The target is a bacterial N-acetylglutamate synthase, possibly a single domain of the enzyme, and the binder is a nanobody.

Target sequence: MTFALSYDGRRFCGVSNSETGEVSDQTVFHYFQDGDILRADYAGGDVLRGTMIGLVLPDGGLEFHYQHLNRAREVRIGRCVSRPEILPDGRIRLHESWQWLDGDRQTGTSVVEELPGS

Starting nanobody: QVQLQESGGGLVQAGGSLRLSCAASGSISSIDAMGWYRQAPGKEREFVAGITRLGLTAYADSVKGRFTISRDNDTVYLQMNSLKPEDTAVYYCAAAKYDRRTGEYEAVYWGQGTQVTVSS

The predicted pose of the binder on its target:
């Protein structure tokens, strides 16, 4: 007897971000899940093309690495832990703690939120 | 070992409401999610609702919009609104472990069940 909670096929957009982050409310994410393996593609705003790979954790949270090309055509690389919040209408809001793994390795936080009509 | 104790079942008229509770005890740190299943006479046990430690929820299509699962520490609740005669069943609380290969939560501990009867 099993049940599933899946991120597969869900779409998210940026809501807020630290000043040193590059994801914005113009950045759209397409999440995919196979077993506990999480991946995503994202683009928009200051992001030309991005990808993520990581894990869906037993408690429903996420941990992953990401990389993207920004508008300056620089490759940016980082890692992130996401914690879900269920909104009253059933959509997911993700509270993210991220760190750049390139450059000065700054940390930050962001929020992304599932798009309506998923 | 995990023990699950359900309560809150009973007889209610169609359109009414009930709230089920399930208290977990024992080795509960090994449990990734809890949920509710139900079994009507002559039918197989079916999933109703589940909730993870971080509060992610899932519902069977037949109960979406009518039932709400929630948790407070090691106690899980099922608020059942707009009840129909078709909801009549024994409701079982379950504690589940995450299977990394499938991304699914497998029920490994079960309560004794509580009867819910919805009269027309």
């Amino acid at each position: 007897m099993t049940f599933a909670l899946s991120y597969d096929g869900r779409r998210f957009c940026g809501v807020s971000n630290s000043e040193t982050g590059e994801v914005s409310d113009q950045t759209v994410f397409h999440y995919f899940q196979d077993g506990d393996i999480l991946r995503a593609d994202y683009a928009g705003g200051d992001v030309l093309r991005g990808t993520m790979i990581g894990l869906v954790l037993p408690d429903g949270g996420l941990e992953f690495h990401y990389q993207h090309l920004n508008r300056a055509r620089e490759v940016r690389i980082g890692r992130c832990v996401s914690r879900p919040e269920i909104l009253p209408d059933g959509r997911i809001r993700l509270h993210e703690s991220w760190q750049w793994l390139d450059g000065d390795r700054q940390t930050g936080t962001s929020v992304v939120e599932e798009l309506p009509g998923s | 070992q995990v023990q699950l104790q359900e309560s809150g079942g009973g007889l209610v008229q169609a359109g009414g409401s009930l709230r089920l509770s399930c208290a977990a005890s024992g080795s509960i740190s090994s449990i990734d999610a809890m949920g509710w299943y139900r079994q009507a006479p002559g039918k197989e046990r079916e999933f109703v609702a589940g909730i993870t430690r971080l509060g992610l929820t899932a519902y069977a299509d037949s109960v979406k919009g009518r039932f709400t699962i929630s948790r407070d520490n090691d106690t899980v609740y099922l608020q059942m609104n707009s009840l129909k005669p078709e909801d009549t069943a024994v409701y079982y609380c379950a504690a589940a472990k995450y299977d990394r290969r499938t991304g699914e939560y497998e029920a490994v501990y079960w309560g004794q069940g509580t009867q819910v009867t919805v009269s027309s």

The site combines the target's N-terminal stretch, Met1 to Tyr7, with loops around Asp36 and Pro58 and strand residues including Val56, Ile86 and Ile92. Numbering is sequential along each chain and follows no antibody scheme. Nothing here was measured: the structures and all changes in binding are computed predictions. Each mutation is made in the nanobody and compared with the working design, the best one up to that point.

## Trial 1: Arg100Leu

Q: What does Arg100Leu do in CDR3?

A: It is predicted to bind more weakly. Arginine forms a salt bridge and a backbone hydrogen bond with the target's Asp36 and rests against Pro58. Leucine only grazes Gly35 and Asp36, and probably suits this acidic spot less well.

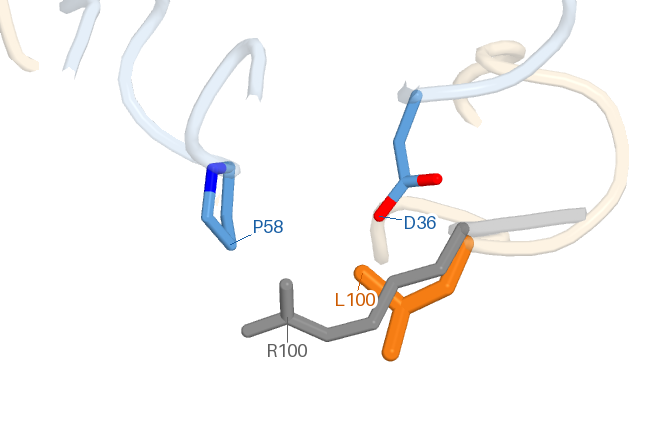
Arg100Leu near the target's Asp36 and Pro58, with the old side chain gray, the new one orange and target residues blue. These views use one predicted model apiece and draw its polar contacts as dashes; the text goes by what most predictions agree on, which may be fewer bonds.

## Trial 2: Leu54Thr

Q: How does Leu54Thr fare in CDR2?

A: Predicted binding is about the same, so leucine stays. Threonine still touches the target's Asp59 and hydrogen-bonds to its backbone, but gives up leucine's contacts with Arg83 and Pro84. Those contacts seem to add little.

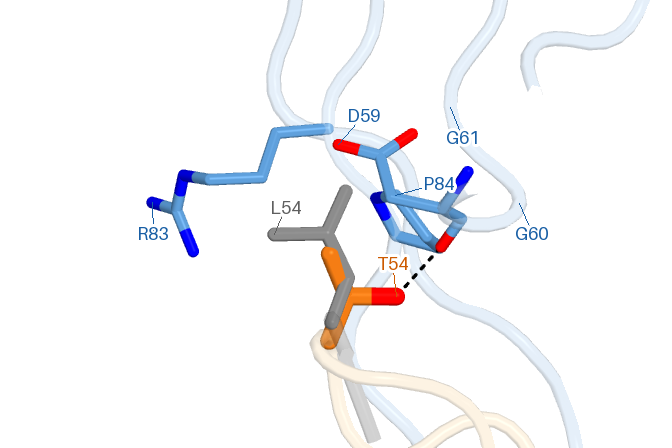
Leu54Thr with target residues Asp59, Arg83 and Pro84.

## Trial 3: Leu56Trp

Q: What follows from Leu56Trp, also in CDR2?

A: It is expected to enhance affinity and joins the working design. Tryptophan keeps leucine's contacts with the target's Leu5, Tyr7, Ile86 and Ile92, leaves Pro84, and adds Ser6 and Gly60. Its broad ring probably covers this hydrophobic patch better, outweighing the hydrogen bonds lost from binder Leu54 to target Asp59 and from binder Tyr98 to target Val56.

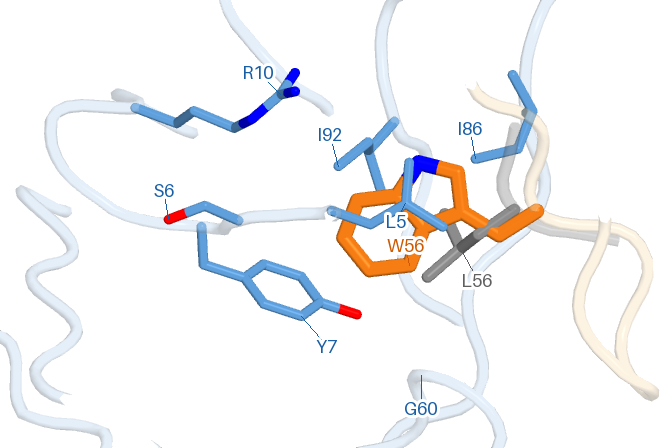
Leu56Trp among target residues Leu5, Ser6, Tyr7, Gly60, Ile86 and Ile92.

## Trial 4: Ala33Pro

Q: How does CDR1 respond to Ala33Pro?

A: Predicted binding is much weaker. Alanine lies against the target's Phe3, but the proline variant cannot be placed reliably, so its contacts are unknown. Proline's rigid ring may distort the backbone here.

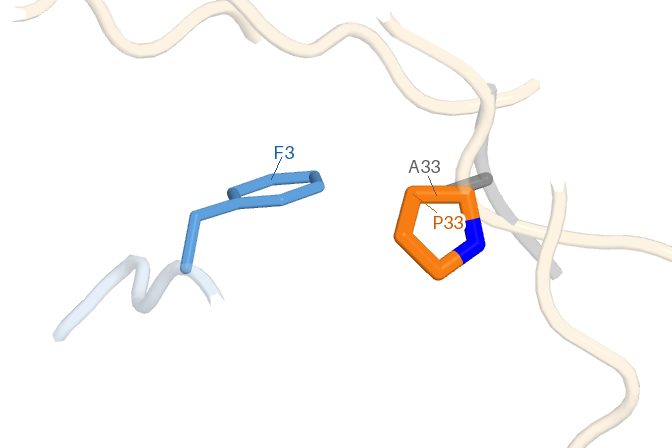
Ala33Pro overlaid on the earlier design's pose, beside the target's Phe3.

## Trial 5: Gly50Met

Q: What is the effect of Gly50Met in CDR2?

A: The variant is expected to be a far weaker binder. Glycine hardly reaches the target's Phe3, whereas methionine presses against it. The added contact may amount to crowding, with Phe3 needing the room that glycine leaves.

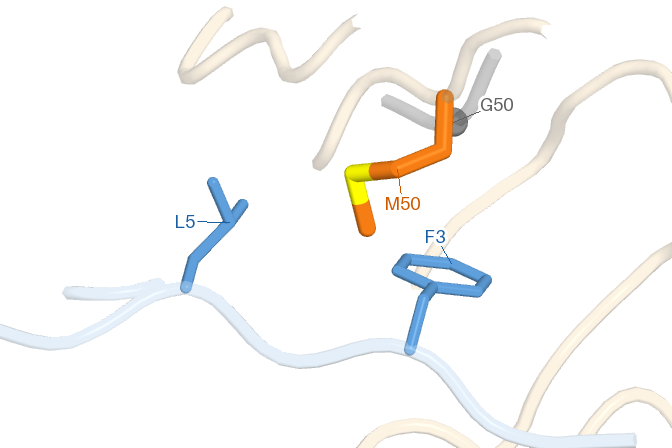
Gly50Met with the target's Phe3 and Leu5.

## Trial 6: Asp32Glu

Q: What happens with Asp32Glu in CDR1?

A: This mutation is expected to reduce affinity. Both side chains are acidic and both lie against the target's Pro58, so the contacts do not explain the difference.

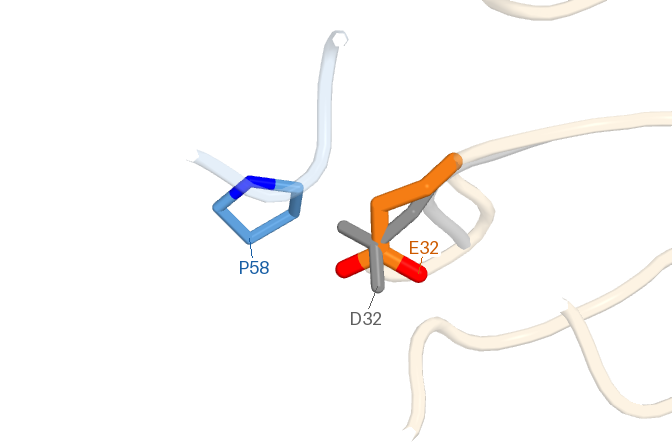
Asp32Glu next to the target's Pro58.

## Trial 7: Ala107Leu

Q: Where does Ala107Leu, in CDR3, leave the design?

A: It is predicted to bind far more weakly. Leucine keeps alanine's backbone hydrogen bond to the target's Met1 and adds contacts with Thr2 and Phe3, while binder Tyr37 gains a hydrogen bond to the Thr2 backbone. Despite these additions, the extra bulk may disturb how the target's N-terminus sits.

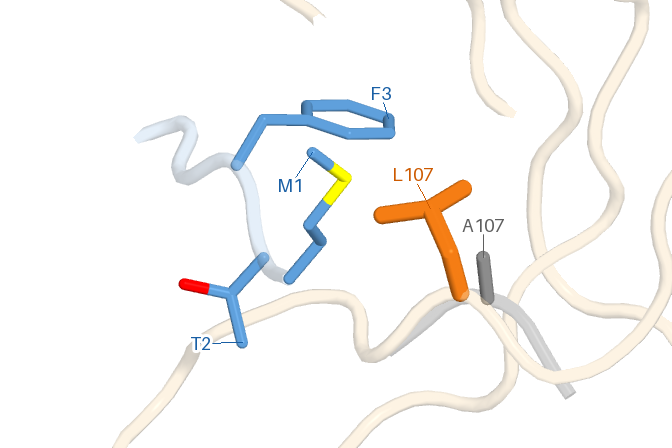
Ala107Leu beside the target's Met1, Thr2 and Phe3.

## Trial 8: Gly103Met

Q: What does Gly103Met do in CDR3?

A: A large drop in affinity is predicted. Glycine sits just within reach of the target's Ala4, Leu5, Gln33, Gly35 and Asp36, and the methionine variant has no dependable modelled pose. There may be no room for a long side chain, or the loop may need glycine's flexibility.

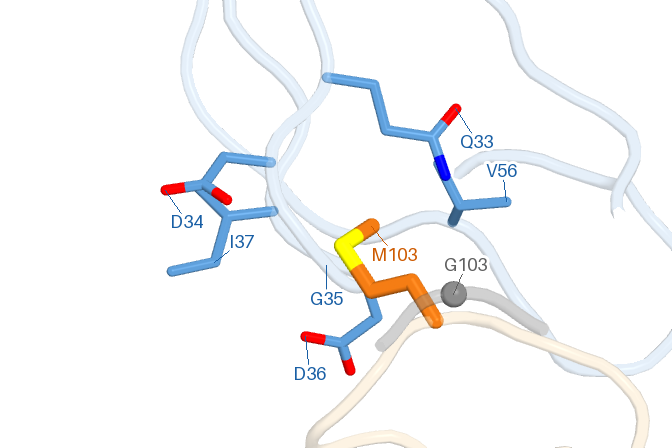
Gly103Met overlaid on the earlier design's pose, near target residues Gln33 to Ile37 and Val56.

## Trial 9: Ile51Arg

Q: How does Ile51Arg fare in CDR2?

A: Predicted binding is weaker. Either residue only brushes the target's Phe3, so the contacts offer no explanation. This isoleucine usually faces into a nanobody's fold, where a charge could unsettle the loop.

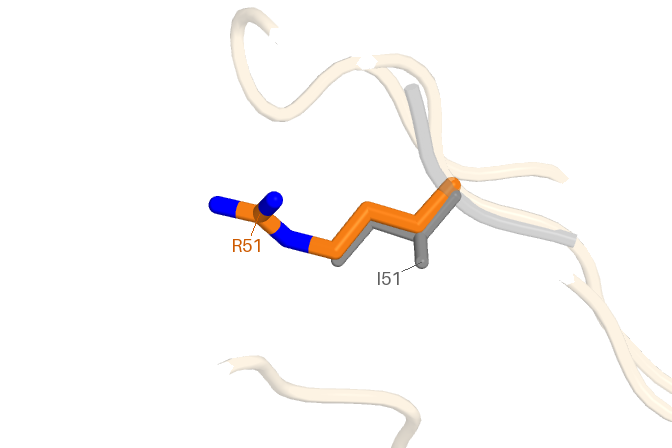
Ile51Arg, with no target residue close enough to be drawn.

## Trial 10: Trp56Ile

Q: What follows from Trp56Ile in CDR2?

A: The variant is expected to be a weaker binder. Isoleucine keeps the target's Leu5, Gly60 and Ile86 and picks up Pro84, but loses Ser6, Tyr7 and Ile92. Elsewhere, binder Tyr98 regains its hydrogen bond to target Val56, and binder Arg100 meets Pro58. Like leucine, isoleucine seems too small to cover the patch fully.

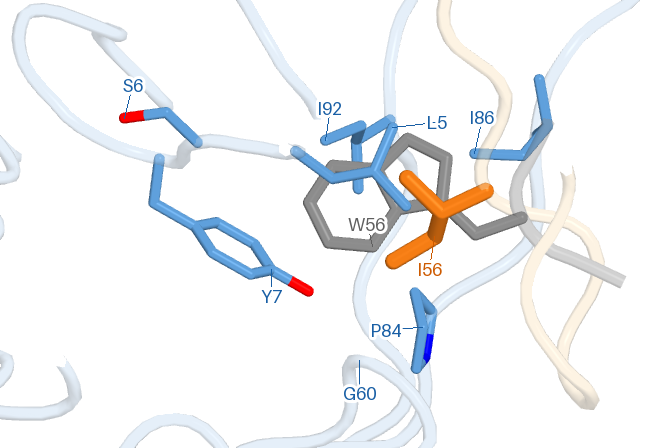
Trp56Ile among target residues Leu5, Ser6, Tyr7, Pro84, Ile86 and Ile92.

## Trial 11: Tyr105His

Q: How does CDR3 respond to Tyr105His?

A: The design is predicted to bind much more weakly. Histidine keeps tyrosine's hydrogen bonds to the backbones of the target's Phe3 and Pro58, and binder Tyr98 regains its bond to Val56. However, the smaller, more polar ring touches Phe3 without packing against Leu5 or Pro58, which suggests that hydrogen bonds alone are not enough here.

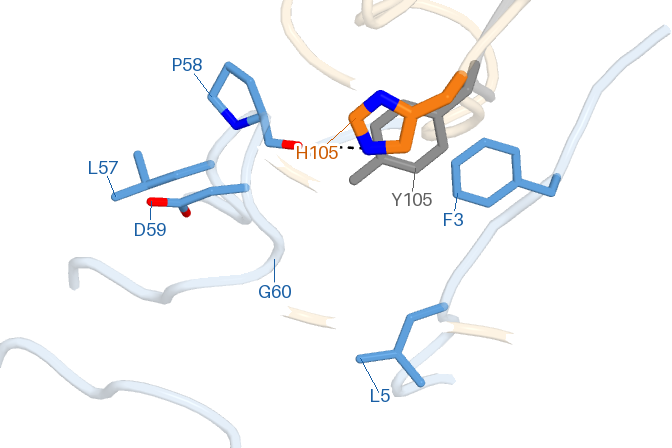
Tyr105His with the target's Phe3, Leu5 and Pro58.

## Trial 12: Thr52Leu

Q: What is the effect of Thr52Leu in CDR2?

A: Predicted binding is stronger, and the mutation is kept. Threonine touches the target's Asp59 and hydrogen-bonds to its backbone, whereas leucine packs against Leu5. Binder Leu54 also lets go of Asp59. Nonpolar contact with Leu5 appears to be worth more than the polar link it replaces.

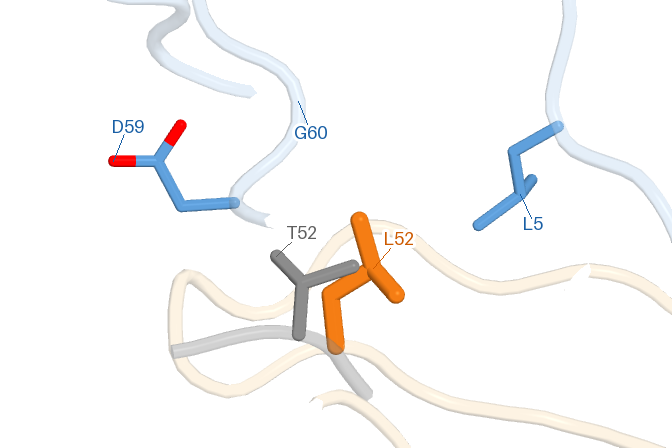
Thr52Leu with the target's Leu5, Asp59 and Gly60.

## Trial 13: Leu54Val

Q: What happens with Leu54Val in CDR2?

A: It is expected to enhance affinity and is carried forward. Leucine by now rests on the target's Pro84 and Ile86, while valine only skims these and Asp59, so the contacts do not explain the gain. Similarly sized threonine made no predicted difference earlier, but it is polar and had different neighbors at binder positions 52 and 56.

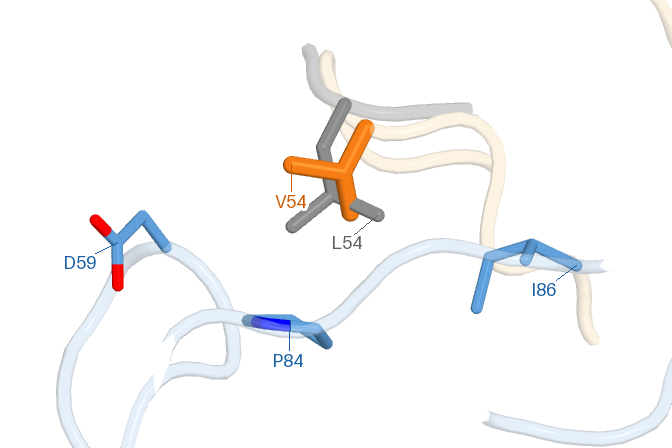
Leu54Val near the target's Asp59, Pro84 and Ile86.

## Trial 14: Trp56Lys

Q: Where does Trp56Lys, in CDR2, leave the design?

A: It is expected to be a much weaker binder. Tryptophan spans the target's patch from Leu5 to Ile92, whereas the lysine variant cannot be positioned with confidence. A slender, charged side chain probably suits this hydrophobic surface poorly.

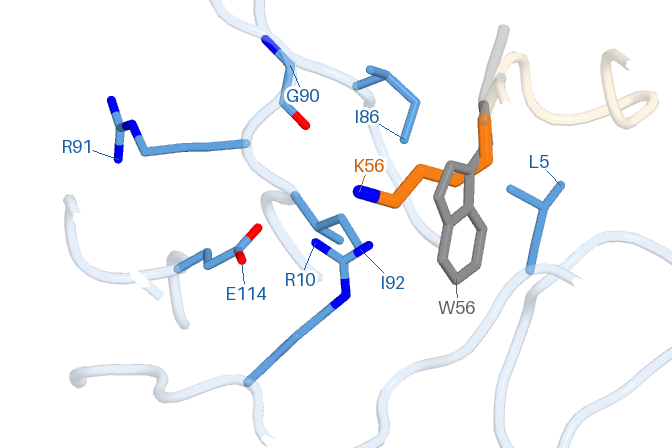
Trp56Lys overlaid on the earlier design's pose, near the target's Leu5, Arg10, Ile86 and Ile92.

## Trial 15: Leu52His

Q: What does Leu52His do in CDR2?

A: It is expected to reduce affinity sharply. Leucine sits against the target's Leu5, but the histidine variant's placement is too uncertain to assign contacts. A rigid, polar ring may be wrong in both shape and chemistry for this spot.

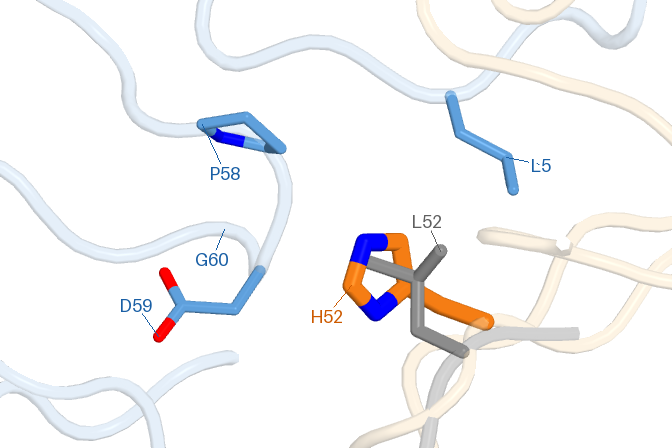
Leu52His with target residues Leu5, Pro58, Asp59 and Gly60.

## Trial 16: Arg101Phe

Q: How does Arg101Phe fare in CDR3?

A: Predicted affinity is essentially unchanged, and arginine stays. Both residues make only glancing contact with the target's Gly35 and Asp36, although binder Tyr105 gains contact with Leu5 in the variant. Position 101 seems too peripheral for its chemistry to matter much.

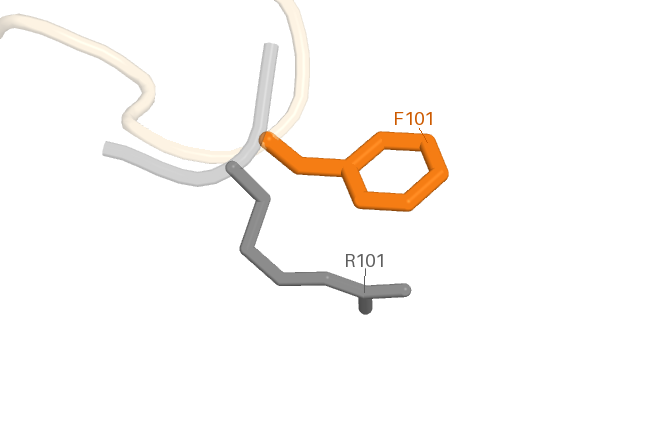
Arg101Phe, with no target residue near enough to be shown.

## Trial 17: Leu52Thr

Q: What follows from Leu52Thr in CDR2?

A: This reversal is predicted to bind more weakly. Threonine scarcely reaches the target's Leu5, where leucine packs well, and its earlier hydrogen bond to Asp59 does not return. That supports the inference that position 52 needs nonpolar reach.

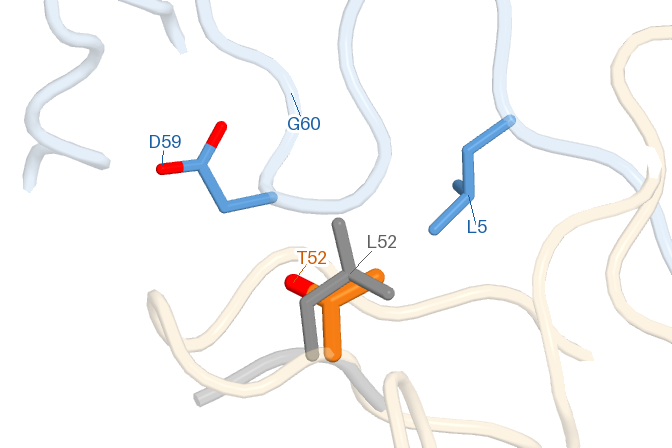
Leu52Thr beside the target's Leu5, Asp59 and Gly60.

## Trial 18: Gly103Arg

Q: How does CDR3 respond to Gly103Arg?

A: Predicted binding is far weaker. Glycine lightly touches the target's Gly35 and Asp36, and the arginine variant yields no reliable pose, despite offering a charge opposite to Asp36. Since methionine fared similarly, bulk or lost flexibility is a likelier cause than charge.

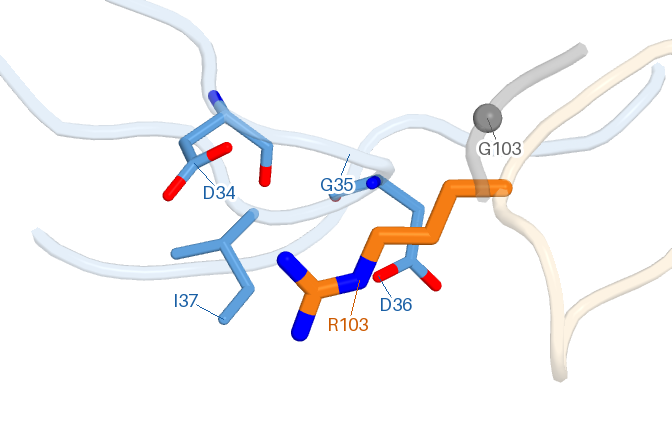
Gly103Arg overlaid on the earlier design's pose, near target residues Asp34 to Ile37.

## What the target wants

The best design carries Thr52Leu, Leu54Val and Leu56Trp. It is predicted to bind far more tightly than the starting nanobody, and its interface is modelled with confidence.

Final nanobody: QVQLQESGGGLVQAGGSLRLSCAASGSISSIDAMGWYRQAPGKEREFVAGILRVGWTAYADSVKGRFTISRDNDTVYLQMNSLKPEDTAVYYCAAAKYDRRTGEYEAVYWGQGTQVTVSS

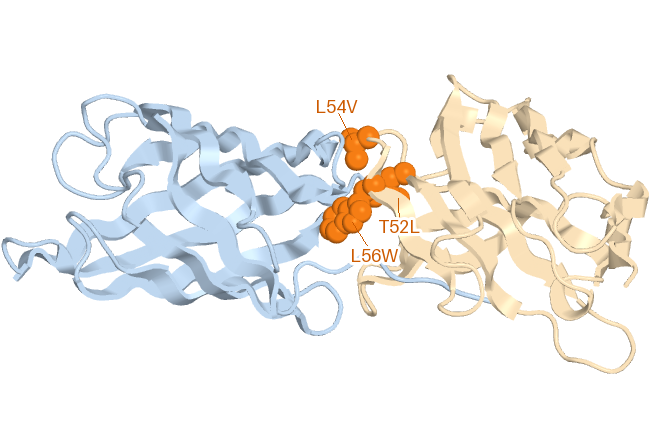
The final complex, with the target pale blue, the binder pale orange and the side chains that differ from the start as orange spheres.

The predictions favor a nonpolar CDR2, with a large aromatic at position 56 over the target's Leu5, Tyr7, Ile86 and Ile92, leucine at 52 against Leu5, and the smaller valine at 54.

The target's N-terminus is held by CDR3 and the framework. Binder Tyr105 and Ala107 make backbone hydrogen bonds to Phe3 and Met1, Glu104 and Glu106 meet Thr2, Phe47 lies on Phe3, and Tyr37, Arg45 and Trp110 surround Met1. Of these, only 105 and 107 were varied, and the predictions prefer tyrosine and alanine there.

Binder Asp32, Tyr98 and Arg100 gather around the target's Pro58. Aspartate is favored over glutamate at 32, and arginine over leucine at 100, although the initial salt bridge to Asp36 is absent from the final model.

The predictions argue against proline at 33, added bulk at 50, 103 or 107, positive charge at 51 or 56, and histidine at 52 or 105. They favor well-fitted hydrophobic coverage, with small residues kept where space appears tight.